The target is an HTH gntR-type domain-containing protein.

Target sequence: MDRSGGKARHSGDLIAALSGRNLARNLHSDVLWEMGFAIVSGQYAENAILPPDTELLDRFRVSRTVLREALKTLAAKGLIEARARIGTRVLPRNRWNLFDADVLAWHFELGPEVSFLQSLAEVRIGIEIEGAALAAQRRTEAQAELLLAAVDRMEAARTPEEFARHDLEFHKVVADASGNPFMASISALVEMALTAAFTISSPVNEPEALSQTVAVHRNIAQAIVEKSSDGAREAMRVAIAEGFARAAGRMEKA

Starting binder sequence: MSPKEILEKFYKDLEELVEDAEKFDGFDDPEEGYIYLVQRLRDIRRKFYRRVFVSRLNGKINKEEVKELKKAMFEVYLEYRKIIVEIFRRAEER

All structures and binding effects described here are computed predictions, and none is an experimental measurement.

The binder's I35, in its second helix, rests against the target's N26 and L27. Would I35F be predicted to make binding worse or better? Worse, so the starting design remains the baseline. The phenylalanine lies against target L23 instead, and binder Y34 loses its contact with L27. The ring probably fits this patch less well than the compact isoleucine.

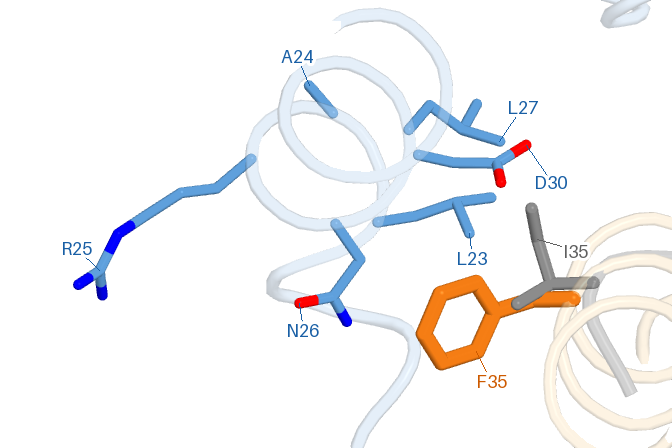
I35F is shown with target L23, N26, L27 and D30, with the old side chain gray, the new one orange and target residues blue. The close-ups each come from a single predicted structure, whose polar contacts are dashed; a bond that most other predictions lack is treated as absent in the text.

On the same helix, V38 only grazes the target's D30. Does the V38N design retain less predicted affinity than the baseline? Yes, it retains less. Asparagine is no more engaged with D30, the binder shifts, and its Y34 leaves target L27. The change may unsettle the helix, which asparagine suits poorly, while gaining no hydrogen bond.

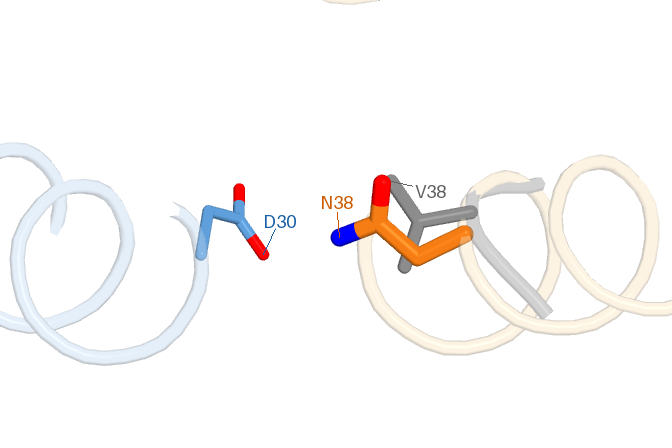
V38N is shown near target D30, with the old binder laid onto the new pose.

Binder R42, a turn further along, forms salt bridges with target D30 and E34 and leans on W33. Is R42G harmful or helpful in the model? Harmful, apparently. Glycine keeps no steady contact, and the binder moves, bringing its R46 against target L23. Losing the positive charge beside these acids is a likely cause, as is glycine's tendency to loosen a helix.

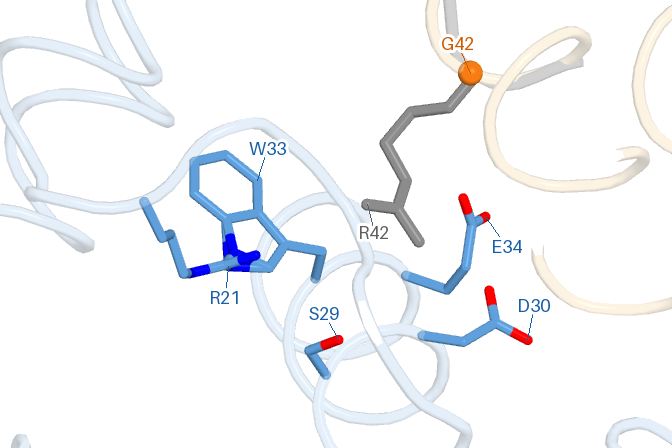
R42G is shown with target S29, D30, W33 and E34.

What happens to predicted binding with R42I, which puts a branched hydrocarbon in place of that same arginine by target D30, W33 and E34? It gets much weaker. The model cannot place the binder reliably, so there are no new contacts to read. A greasy side chain may keep water from the acids without offering them a partner, which could be costlier than the gap glycine leaves.

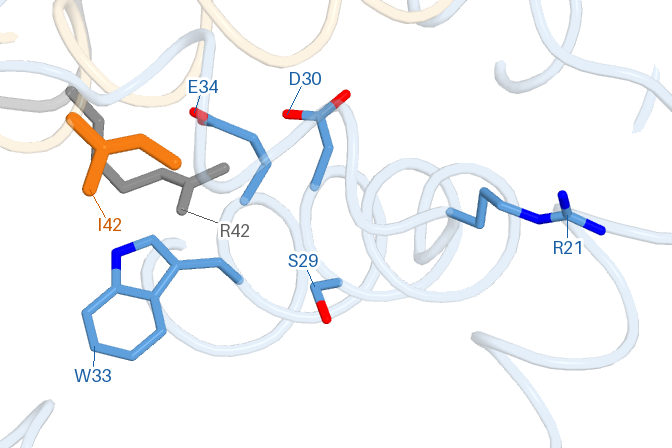
R42I is shown with target S29, D30, W33 and E34.

Further along the second helix, F53 lies against the target's G111–P112 loop and I200. Does F53V bring about stronger predicted binding than the baseline? No, binding weakens. Valine reaches only I200, although binder L57 picks up target R250. Spanning the distance from I200 to the loop seems to take a large side chain.

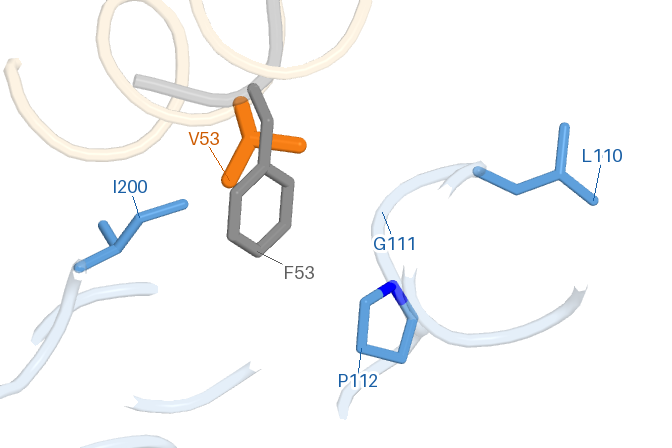
F53V is shown with target L110, G111, P112 and I200.

Would V38K, which puts a positive charge where the binder's valine just brushes target D30, make modelled binding worse or better? Worse. The lysine does lie against D30 and form a salt bridge with it, and binder R50 gains contact with target I200, so the contacts do not explain the loss. One possibility is that D30, already paired with binder R42 and R81, has little use for another positive partner.

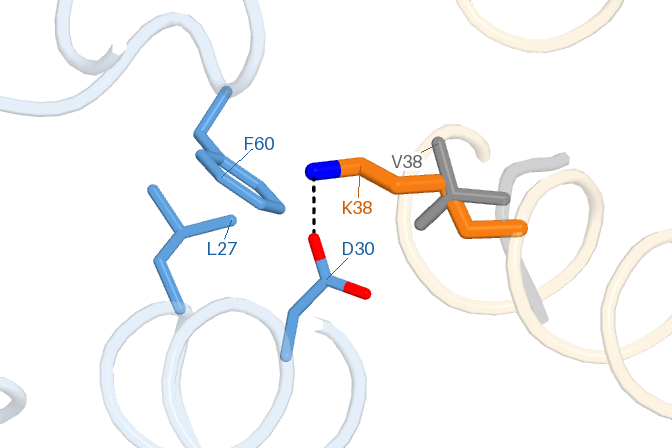
V38K is shown with target L27, D30 and F60.

In the binder's third helix, R81 makes a salt bridge with target D30 and rests on F60. Does the R81I design retain less predicted affinity than the baseline? Yes, far less. No trustworthy bound arrangement emerges. Arginine can offer its long stem to the aromatic ring and its charged tip to the acid, whereas isoleucine is shorter and uncharged, which plausibly accounts for the loss.

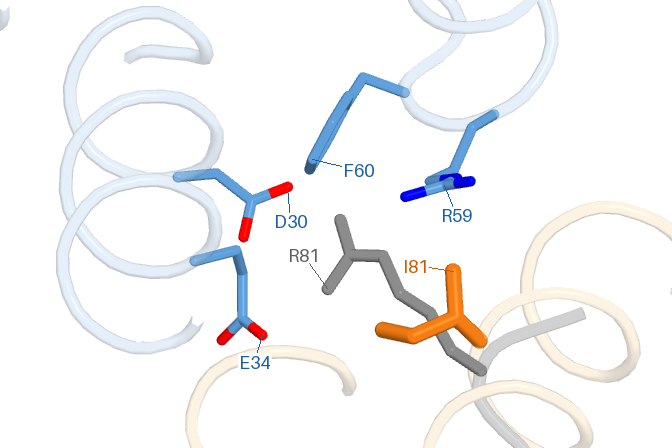
R81I is shown with target D30, E34 and F60, with the variant laid onto the earlier design's pose.

Binder K70, earlier in the third helix, lies against target L110 and donates a hydrogen bond to its backbone. Is K70F predicted to be harmful or helpful? Very harmful, apparently. Phenylalanine still meets L110 but cannot make the hydrogen bond. The binder shifts, with its R81 bonding to the backbone of target F60 and its K82 meeting R59. A bulky, wholly nonpolar ring probably suits this spot beside exposed backbone poorly.

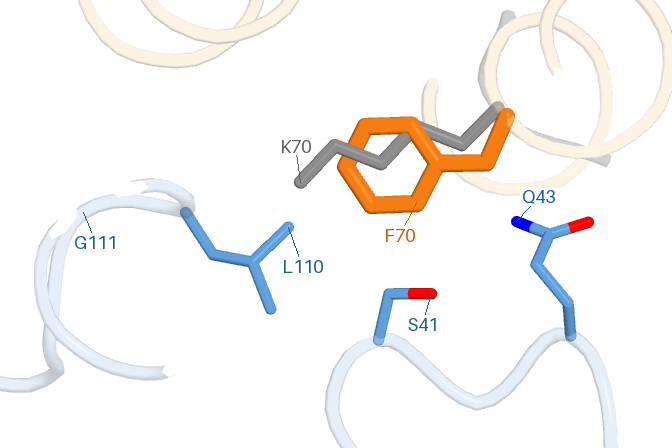
K70F is shown with target S41, Q43, L110 and G111.

One turn away, binder F74 sits against Q43 in a target loop. What happens to predicted binding if we go with F74H? It improves, and this design becomes the baseline. Histidine keeps the contact with Q43 and adds a hydrogen bond to it, while a shift in position brings binder I35 onto target L23. A ring with polar nitrogens seems a better match for the glutamine's amide.

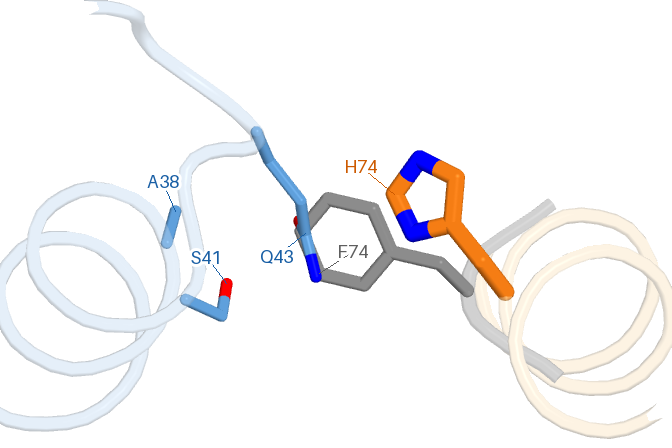
F74H is shown with target A38, S41 and Q43.

The binder's R45, in the second helix, starts out salt-bridged to target E34 and E109 and resting on F37. Does R45Y bring about stronger predicted binding than the baseline, which now carries H74? No, binding weakens greatly. Tyrosine settles against W33 and F37 but forms no salt bridge. Binder R46 pairs with E109 and R81 with E34, while binder E31 and Y34 lose their hold on target L23 and L27. Aromatic contact evidently does not replace a charge placed between the acids.

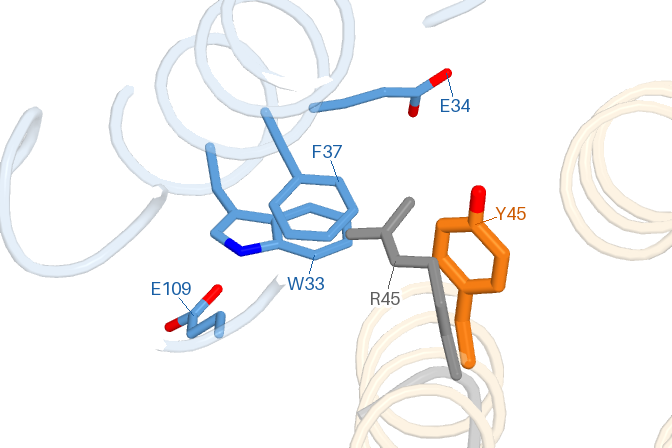
R45Y is shown with target W33, E34, F37 and E109.

In this baseline, binder R81 pairs with target D30 and lies against E34 and F60. Would R81N make predicted binding worse or better? Much worse. As with isoleucine, the model finds no dependable placement. Since a polar and a nonpolar replacement both fare badly, the position probably needs arginine's reach, its charge or both.

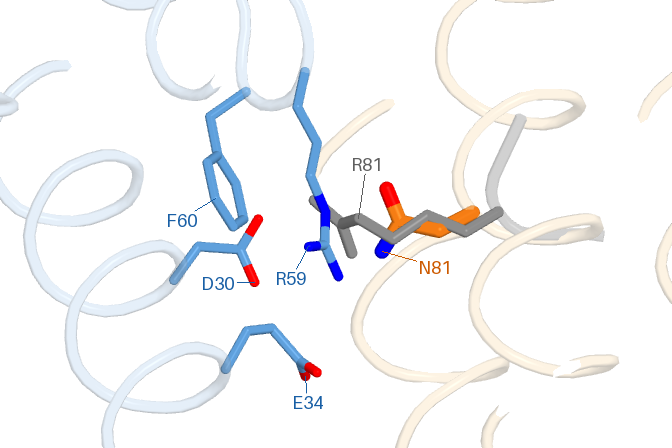
R81N is shown with target D30, E34, R59 and F60.

The only steady contact of binder R42 is now with target W33. Does the R42M design retain less predicted affinity than the baseline? Yes, far less, and its position on the target is uncertain. Methionine is long and flexible enough to lie on a tryptophan, so the old contact does not explain this. Together with R42I, it suggests that the acidic surroundings disfavor a hydrophobic side chain even when arginine holds no steady salt bridge.

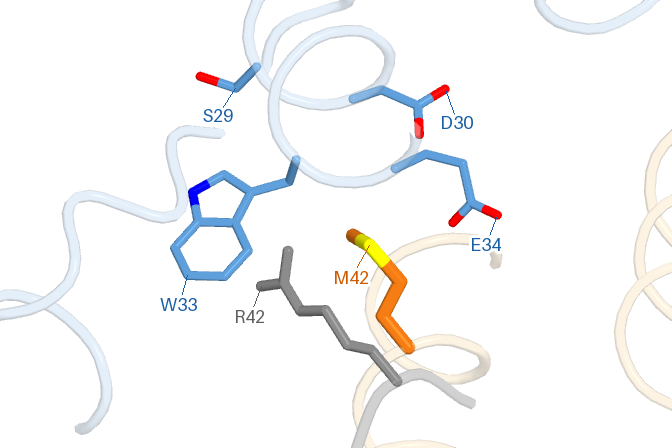
R42M is shown with target S29, D30, W33 and E34.

Binder F53 lies on target G111, P112 and I200, binder L57 on R250 and M251, and binder K70 bonds to the backbone of L110. Is F53W+L57F+K70H harmful or helpful to modelled binding? Helpful, apparently, and all three changes join H74 in the baseline. Tryptophan keeps the old contacts and adds a hydrogen bond to the backbone of P112. F57 extends its coverage to I200 and S201, while H70 only skims L110. The binder shifts, and its R81 gains a salt bridge with target E34. Fuller coverage around I200 is a plausible reason, but no single change can be credited. The lysine's hydrogen bond is dispensable, at least in this combination.

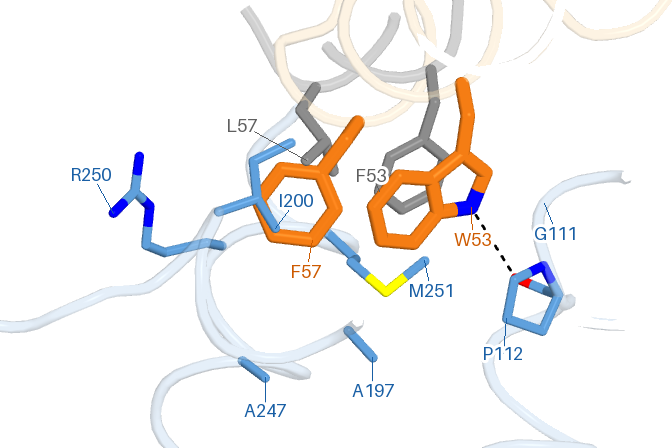
F53W and L57F are shown with target G111, P112, I200, R250 and M251.

Binder E32 and Y36, in the second helix, have no steady target contacts. R89, in the third, pairs with target D58 and bonds to its backbone, but also presses against the like-charged R61. What happens to predicted binding with E32A+Y36F+R89Y? It gets weaker. A32 brushes target L18, F36 remains out of contact, and Y89 rests on R61 without the bonds to D58. The binder moves, and its R81 leaves target E34. The lost charge pairs may outweigh the relief from repulsion, though the three changes cannot be separated.

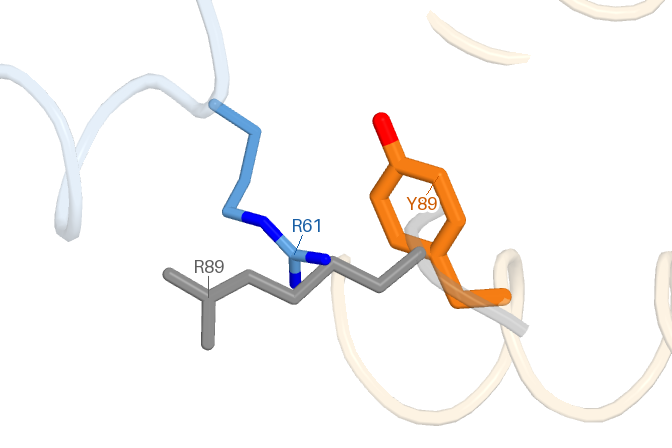
R89Y is shown near target R61, with the old binder laid onto the new pose.

In the baseline, binder Y34 lies on target L27 and hydrogen-bonds to D30, R42 pairs with D30 and E34 beside W33, and H74 hydrogen-bonds to Q43. Does Y34W+R42K+H74Q bring about stronger predicted binding? No, binding weakens. W34 makes only glancing contact with L27, R59 and F60, as does Q74 with S41 and Q43. K42 keeps a salt bridge to D30 and bonds to its backbone, but loses W33 and the salt bridge to E34. The binder also shifts. Each position gives something up, so any of them could be responsible.

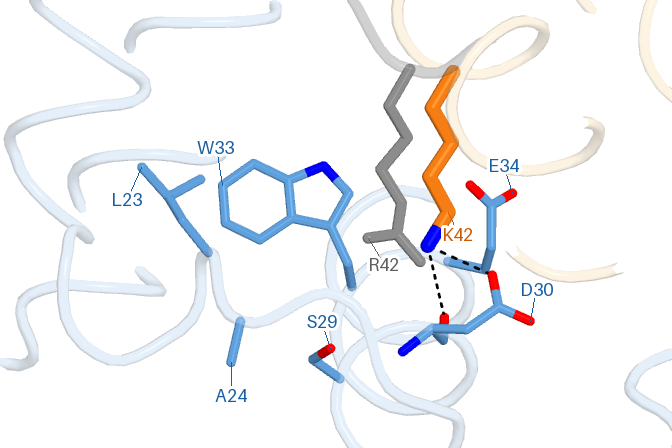
R42K is shown with target S29, D30, W33 and E34.

Binder V85, in the third helix, sits against R61 in a target loop. Would V85T make predicted binding worse or better? Better, and the change is kept. Threonine stays against R61 as the binder shifts. Binder E31 and Y34 gain target L23 and I35 gains N22, while E31 and I35 leave L27 and Y34 loses its hydrogen bond to D30. A hydroxyl may be more comfortable than a methyl beside the charged arginine, but no new bond appears there, so the cause is uncertain.

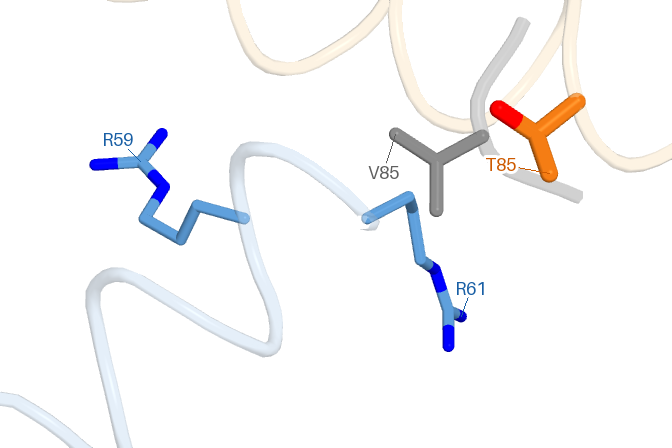
V85T is shown with target R59 and R61.

The best design overall carries F53W+L57F+K70H+F74H+V85T. It is predicted to bind far better than the starting design, with a confidently modelled interface.

Final binder sequence: MSPKEILEKFYKDLEELVEDAEKFDGFDDPEEGYIYLVQRLRDIRRKFYRRVWVSRFNGKINKEEVKELHKAMHEVYLEYRKIITEIFRRAEER

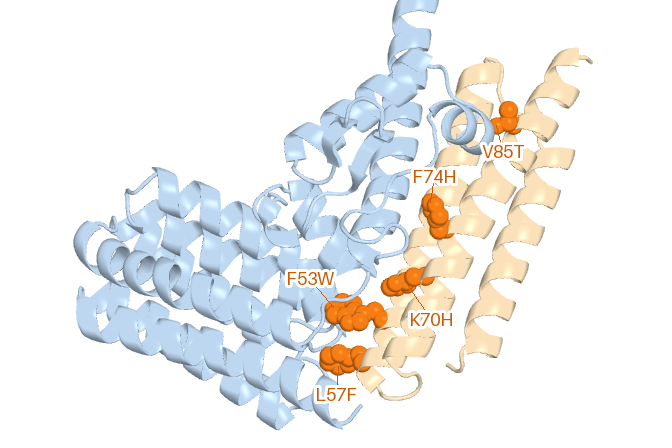
The whole final complex is shown with the target pale blue, the binder pale orange and the side chains that differ from the start as orange spheres.

The predictions favor arginines at binder positions 42, 45 and 81, facing the target's acidic patch around D30 and E34 and the aromatic rings beside it. In the final model, R45 pairs with E34, R81 pairs with D30, and R42 hydrogen-bonds to S29. Every uncharged replacement tried at these positions lowers predicted binding, usually by a lot.

Large aromatics are favored at binder 53 and 57, covering target G111, P112, I200 and M251, although W53 and F57 are tested only together and with H70. Polar side chains suit the third helix. Histidine is favored at 74, where it ends up hydrogen-bonding to target E34 and Y44, and threonine at 85 beside target R61. At 70, next to target L110, lysine or histidine is accommodated.

Near target L23, N26 and D30, the predictions favor keeping the binder's compact I35 and V38. They argue against shrinking position 53 to valine, putting phenylalanine at 35 or 70, and placing asparagine or lysine at 38, even though that lysine gains a salt bridge.